Replication factor A protein 3 is the small subunit of a complex that binds single-stranded DNA. The target here was the protein from the green algal order Sphaeropleales, or possibly one domain of it.

Target sequence: MNVDQPTPRVGFPQLKNYIGKTVIFVGKVETLQGQQVQMSAPDGSRVTIQAGNSTFDTQFAEVTGTVVDPMTIREESHVEFGEKFDLNLYNEFLKLSNGQYAELFYPAGFA

Starting binder, a 64-residue minibinder: GLKYKTYEDFLEAYQKNPVEAIINAAAAMGEKEEEEEEEETKEVKKELIKLFKKAAEEAKKKKQ

Backbone model:
């Protein structure tokens, strides 16, 4: 059973490579508009979360969801990260974990 | 508030679970950036990024 394979953690630049796939996205809530939430990605880009009836209660959240297009994630769940989080430090992690060190974080051979 | 303890705790946590360690560090840095510790916070963040890159580089060498 390959139950421990991690869901990829992505920022805005990676979304286009994950259309149709489940990802984890961390960002800052900017605007709540009905069933959609606009979030700032760790690099400052704007991403739309199709949240449905889900509610976001703090400024920072971790969203697990399916990438619909290069700027949109359909939420499956989220975790509230509270009112303070250093997105810039997290972005440095994303640069390395989705770049030349990706095999360290998402080893294909462990499946 | 335990900056120097946070460094050593970060290294230990990073070896066990690098992703969780970075998330916890980013949360801790967000707390520190709120107040008069801006200069110390920049130095701690700089050190954490260096350690993260060094650890990733060492792990990459082992996978060759």
């Amino acid at each position: 059973m390959n139950v421990d394979q991690p869901t990829p953690r992505v920022g805005f630049p990676q979304l286009k490579n994950y259309i149709g796939k489940t990802v984890i996205f961390v960002g800052k809530v900017e605007t709540l508009q009905g069933q959609q939430v606009q979030m700032s990605a760790p690099d400052g880009s704007r991403v739309t979360i199709q949240a449905g009836n889900s509610t976001f209660d703090t400024q920072f959240a971790e969203v697990t969801g399916t990438v619909v297009d290069p700027m949109t994630i359909r939420e499956e769940s989220h975790v509230e990260f509270g009112e303070k989080f250093d997105l810039n430090l997290y972005n440095e992690f994303l640069k390395l974990s989705n770049g030349q060190y990706a095999e360290l974080f998402y080893p294909a051979g462990f499946a | 508030g335990l900056k120097y303890k946070t460094y050593e705790d970060f290294l230990e946590a990073y070896q066990k679970n690098p992703v969780e360690a970075i998330i916890n560090a980013a949360a801790a840095m967000g707390e520190k950036e709120e107040e008069e510790e801006e200069e110390e916070t920049k130095e701690v963040k700089k050190e954490l990024i260096k350690l993260f890159k060094k650890a990733a580089e060492e792990a990459k060498k082992k996978k060759q």

The site combined helical target residues, including Leu89, Tyr90, Phe93, Leu96, Leu104 and Phe105, with Phe81 on a strand and loop residues such as Lys84, Phe85, Asp86 and Tyr101. The binder met it with helices 2 and 3. All structures and binding outcomes below came from computation, not experiment. Each variant was made from, and compared with, the best design so far, called the template.

## Variant 1: F52L

The predicted effect of F52L was neutral for binding. Phe52, on binder helix 3, had only grazed target Leu96; leucine grazed Leu89, Glu92 and Phe93 as well, without packing firmly. Binder Ile22 gained target Tyr90, but contacts elsewhere with Leu89 and Phe105 were lost. The template was kept.

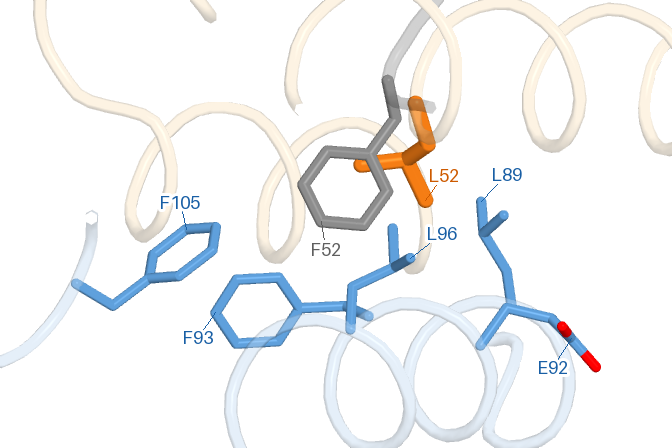
F52L near target Leu89, Phe93 and Leu96, with the old side chain in gray, the new one in orange and target residues in blue. The close-ups each come from a single predicted structure, whose polar contacts are dashed; a bond that most other predictions lack is treated as absent in the text.

## Variant 2: A26M, A59Q, K63W

With A26M, A59Q and K63W, the binder ended up binding worse in the model and had no reliable pose. Binder Ala26 had lain against target Phe85 and Asp86, making a backbone-to-backbone hydrogen bond with the latter, so methionine may have lacked room. However, binder Ala59 and Lys63 had also made contacts, with target Leu104 and Glu103 respectively, and the cause was not isolated.

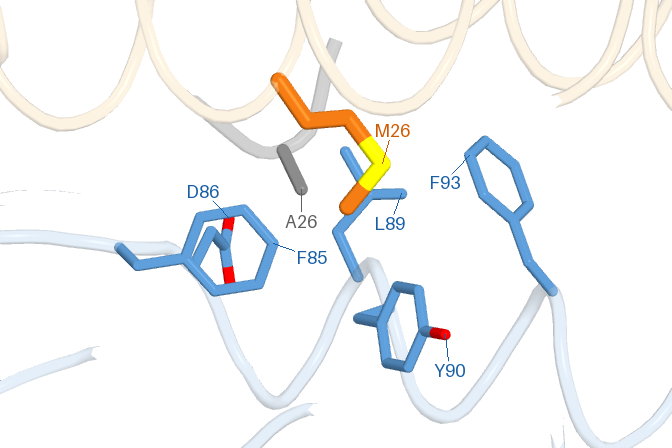
A26M beside target Phe85, Asp86 and Leu89.

## Variant 3: I23A, A27F, E33A

Together, I23A, A27F and E33A were expected to weaken binding, and the pose became uncertain. On binder helix 2, Ile23 had packed against target Phe81 and Tyr90, and Ala27 against Phe85. Lost hydrophobic packing or new crowding may have outweighed any benefit of removing binder Glu33's charge near target Asp86.

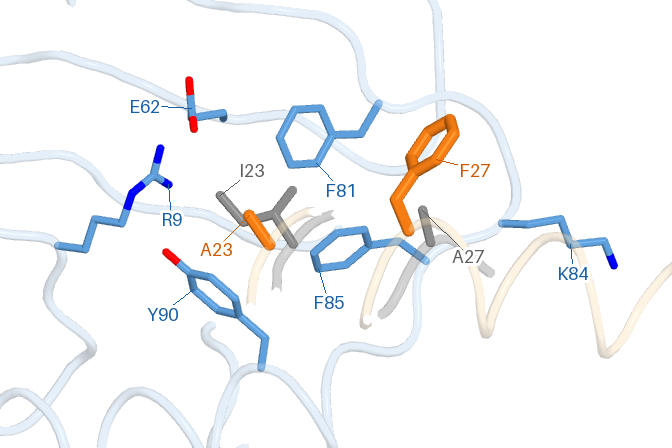
I23A and A27F near target Phe81, Phe85 and Tyr90.

## Variant 4: A26G, M29K, A56L

The computed effect of A26G, M29K and A56L was unfavorable for binding, with no dependable pose. Glycine removed the methyl group beside target Phe85 and tends to destabilize helices. Lysine put a charge where binder Met29 had touched target Asp86 and Leu89, while leucine added bulk beside target Tyr101. Any of these could have contributed.

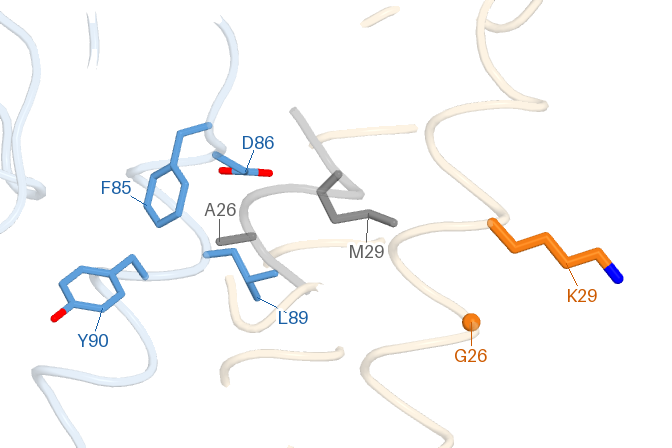
A26G and M29K, laid onto the template's pose, near target Phe85, Asp86 and Leu89.

## Variant 5: E33D, E34D, L48F

As for E33D, E34D and L48F, predicted binding stayed about the same, although an uncertain pose left this in doubt. The acidic residues were shortened but kept their charge, including binder Glu34, which had formed a salt bridge with target Lys84. Position 48, previously against target Leu89, stayed hydrophobic. Such conservative chemistry may explain the tie, and the template stood.

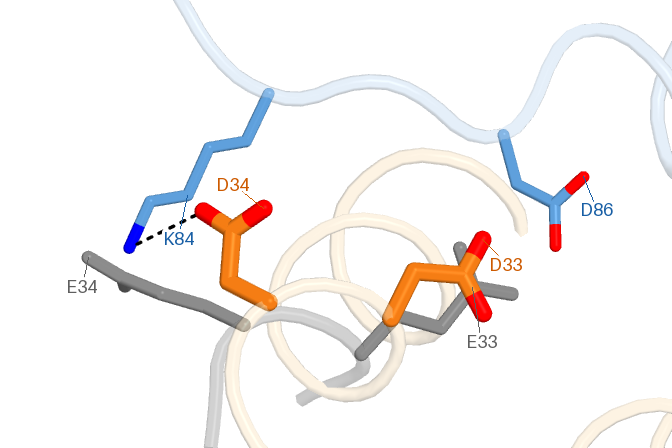
E33D and E34D near target Lys84 and Asp86.

## Variant 6: A27L, G30V, K53F

A27L, G30V and K53F were predicted to weaken binding, and no trustworthy pose emerged. Binder Gly30 had skimmed the target loop from Lys84 to Asp86, where branched valine may not have fitted. The changes to binder Ala27, against target Phe85, and Lys53, against target Leu96, could not be judged separately.

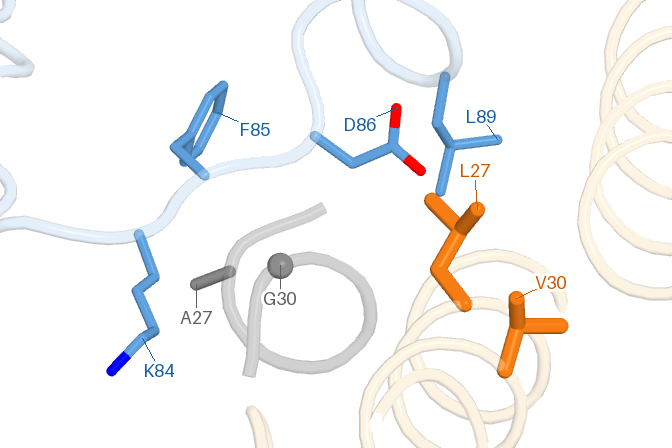
A27L and G30V, laid onto the template's pose, beside target Lys84, Phe85 and Asp86.

## Variant 7: I49R

I49R alone was unfavorable for predicted binding and left the pose unresolved. Ile49, on binder helix 3, had packed against target Leu89 and Glu92. Although arginine could in principle pair with the glutamate, the result suggested that compact, nonpolar packing mattered more.

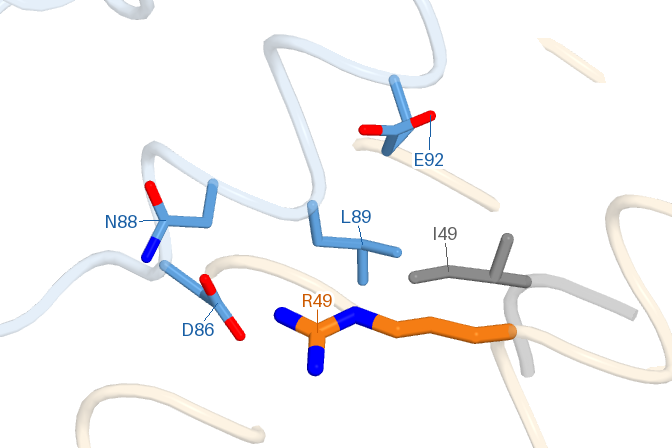
I49R near target Leu89 and Glu92.

## Variant 8: K45R, F52K, K60R

With K45R, F52K and K60R, modelled binding ended up worse and the binder could not be placed reliably. The arginines preserved the charges of binder Lys45, salt-bridged to target Asp86, and Lys60, against target Tyr101. F52K was the likeliest culprit, since it introduced charge near hydrophobic target Leu96.

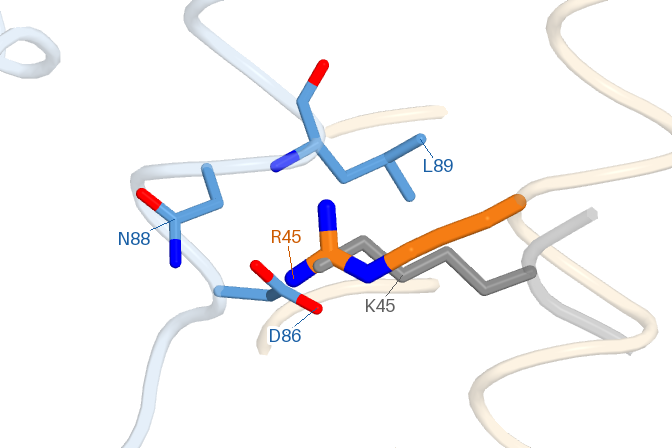
K45R, laid onto the template's pose, near target Asp86, Asn88 and Leu89.

## Variant 9: A27L, G30A, E34L

A27L, G30A and E34L were expected to weaken binding, and their pose was unreliable. Leucine could not replace binder Glu34 in its salt bridge with target Lys84. The other mutations added bulk near target Phe85, so lost charge pairing and crowding were both plausible causes.

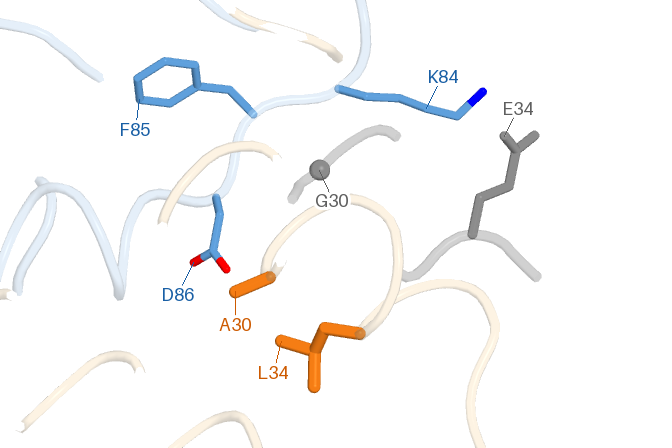
G30A and E34L, laid onto the template's pose, beside target Lys84, Phe85 and Asp86.

## Variant 10: K60L

K60L was neutral for computed binding. Binder Lys60 had packed on target Tyr101; leucine kept that contact and also reached Glu103 and Leu104. The charge thus seemed dispensable, but the broader contact brought no clear gain, and the template remained.

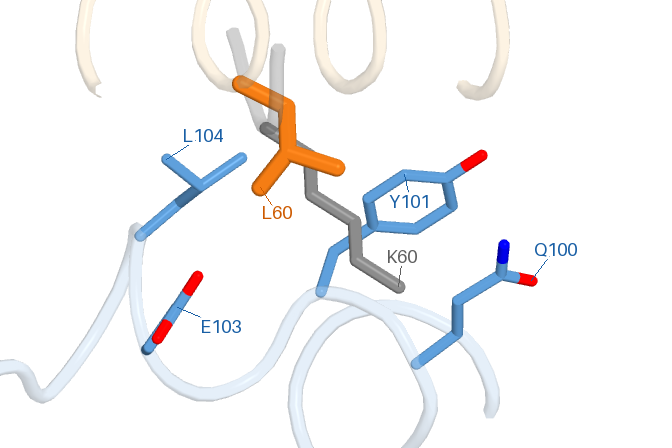
K60L near target Tyr101, Glu103 and Leu104.

## Variant 11: P18D, F52V, E57Q

As for P18D, F52V and E57Q, the binder was predicted to bind worse, without a well-defined pose. Aspartate brought charge to where binder Pro18 had brushed target Phe105. Valine shortened position 52 near target Leu96, and glutamine altered binder Glu57, a hydrogen-bond partner of target Tyr101. Their contributions could not be separated.

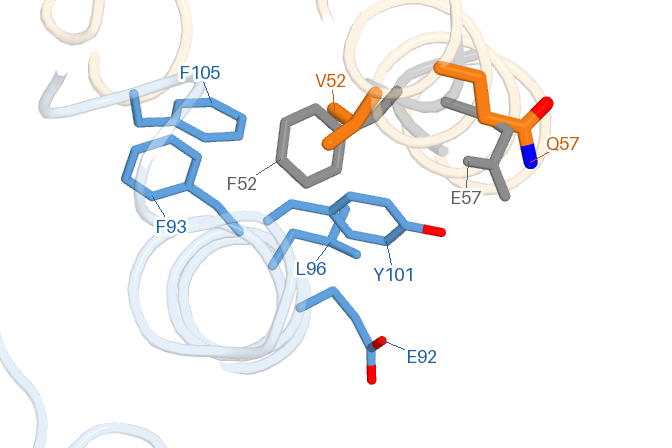
F52V and E57Q near target Phe93, Leu96 and Tyr101.

## Variant 12: F52M

F52M was expected to improve binding greatly. Whereas phenylalanine had only grazed target Leu96, methionine packed on Phe93. Binder Tyr14 also gained Phe93, and Ile22 gained target Leu89 and Tyr90, while Val19 lost Phe93 and Phe105. Since leucine had given no benefit, methionine's slender, flexible, nonpolar chain probably let these surfaces settle together. This variant became the template.

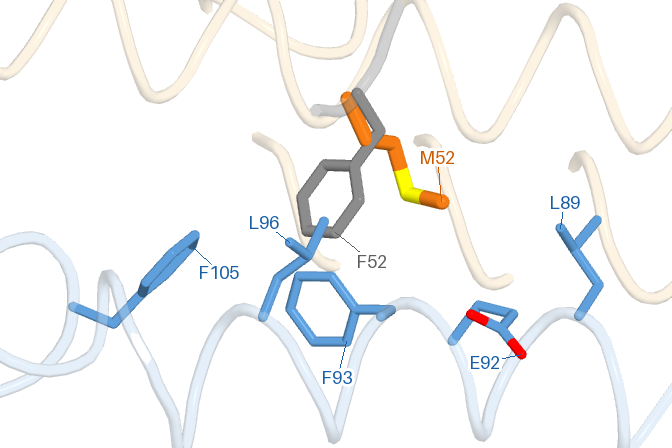
F52M among target Leu89, Phe93 and Leu96.

## Variant 13: E33D, I49W, K63R

The predicted effect of E33D, I49W and K63R was strongly unfavorable for binding, with no credible pose. Binder positions 33 and 63 kept their charges, near target Asp86 and Leu104 respectively. Tryptophan was the more drastic change and may have been too large where binder Ile49 had met target Glu92, consistent with the result for I49R.

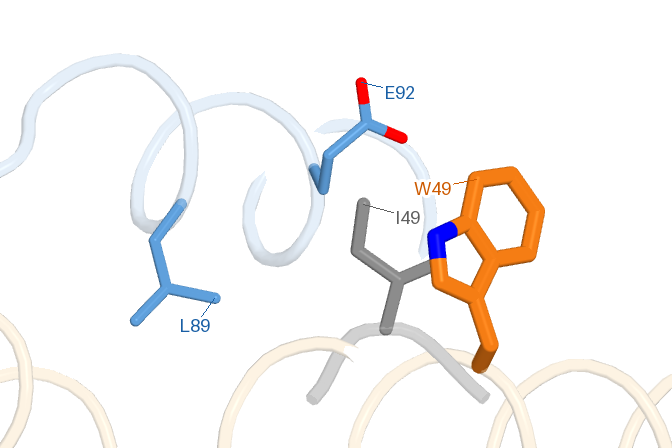
I49W near target Leu89 and Glu92.

## Variant 14: A27K, K45R, A59V

With A27K, K45R and A59V, the binder ended up binding better in the model. Binder Ala27 had only brushed target Lys84 and Phe85 in this template, but lysine packed on Phe81 and Phe85, presumably through its long hydrocarbon stem. Binder Arg45 kept the salt bridge with target Asp86 and added packing on Asn88 and Leu89. Binder Val59 retained target Leu104, and Met52 gained Leu96. No mutation could be credited alone, and all were carried forward.

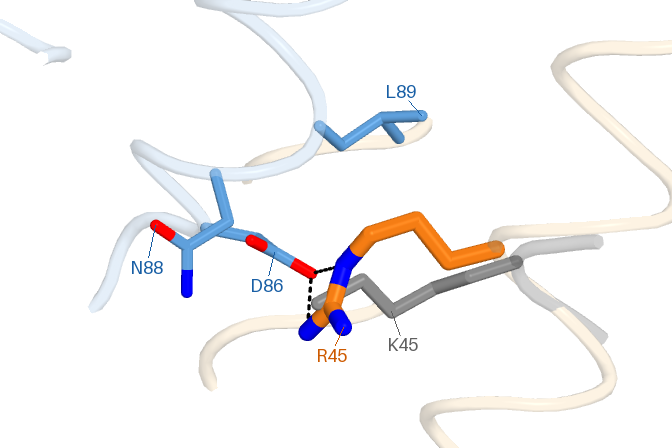
K45R beside target Asp86, Asn88 and Leu89.

## Variant 15: E33A, A56D, K63R

E33A, A56D and K63R were predicted to improve binding. Binder Ala33 made no steady contact but removed a negative charge near target Asp86, plausibly easing repulsion. Binder Asp56 kept alanine's contact with target Tyr101 and added Phe105, though the contacts did not explain why a charge suited that aromatic setting. Binder Arg63, like lysine, packed on target Leu104. The mutations entered the template together, their separate effects unknown.

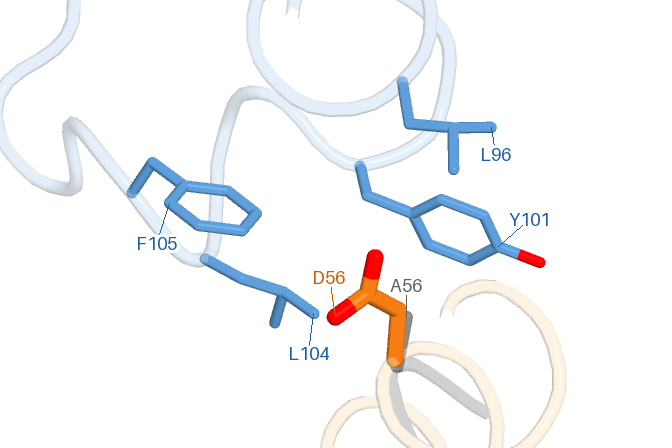
A56D near target Tyr101 and Phe105.

## Variant 16: V19I, E20R, I22S

V19I, E20R and I22S were strongly unfavorable for modelled binding, and the pose was no longer reliable. Binder Ile22 had packed on target Leu89, Tyr90 and Phe93, so small, polar serine probably left a hydrophobic gap. The other changes were not excluded as causes, although binder Val19 had packed only on target Arg9, and Glu20 had no steady contact.

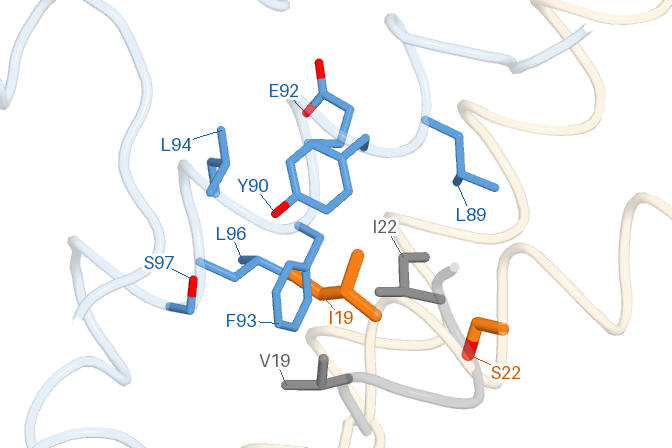
V19I and I22S, laid onto the template's pose, near target Leu89, Tyr90 and Phe93.

## Variant 17: G30Y

As for G30Y, predicted binding ended up far worse, with no convincing pose. Binder Gly30 had lain close to target Lys84, Phe85 and Asp86, and a tyrosine ring probably could not fit. Variants containing valine or alanine here had also fared worse, though alongside other mutations.

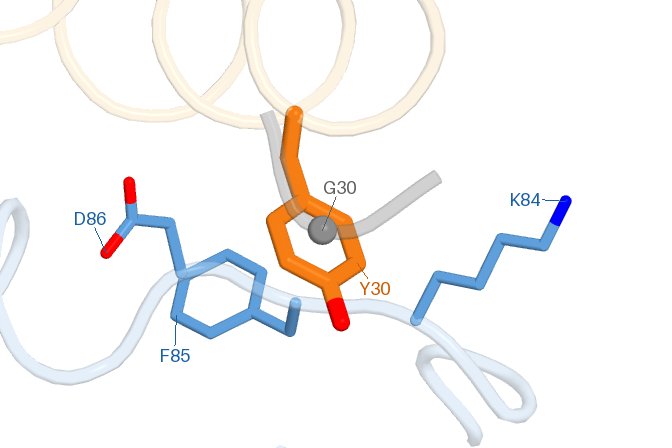
G30Y beside target Lys84, Phe85 and Asp86.

## The final design

Variant 15 was the best overall, carrying A27K, E33A, K45R, F52M, A56D, A59V and K63R. Its interface was confidently modelled, and its predicted binding was far better than that of the starting binder.

Final sequence: GLKYKTYEDFLEAYQKNPVEAIINAAKAMGEKAEEEEEEETKEVRKELIKLMKKADEEVKKKRQ

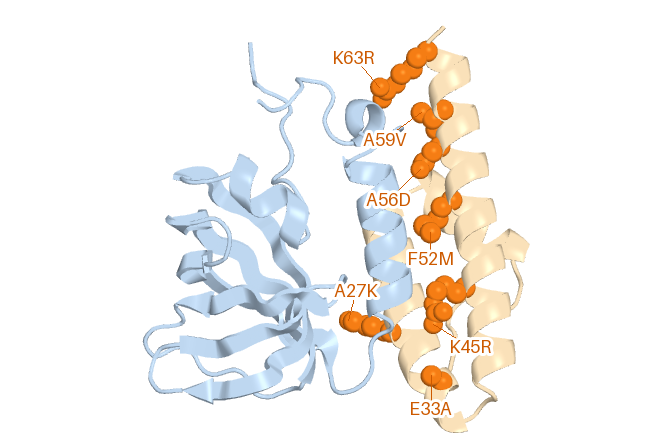
The final complex, with the target in pale blue, the binder in pale orange and side chains that differ from the start as orange spheres.

The predictions favored nonpolar packing on target Leu89, Tyr90, Phe93 and Leu96, supplied chiefly by binder Ile22 and Met52, with methionine giving the clearest individual gain. Along the target strand and loop, the preferred design had Ile23 and long-chained Lys27 against Phe81, with small Ala26 and Gly30 permitting close approach and a backbone hydrogen bond to Asp86. Binder Glu34 and Arg45 complemented the charges of target Lys84 and Asp86, and position 33 was uncharged. Binder Asp56, Glu57 and Lys60 met target Tyr101, while Val59 and Arg63 covered Leu104.

The predictions most directly disfavored a bulky ring at binder position 30 and arginine in place of Ile49. Combined mutations also cautioned against altering Ala26, shrinking Ile22 or Ile23, putting tryptophan at 49 or a charge at 52, and removing the charge of Glu34.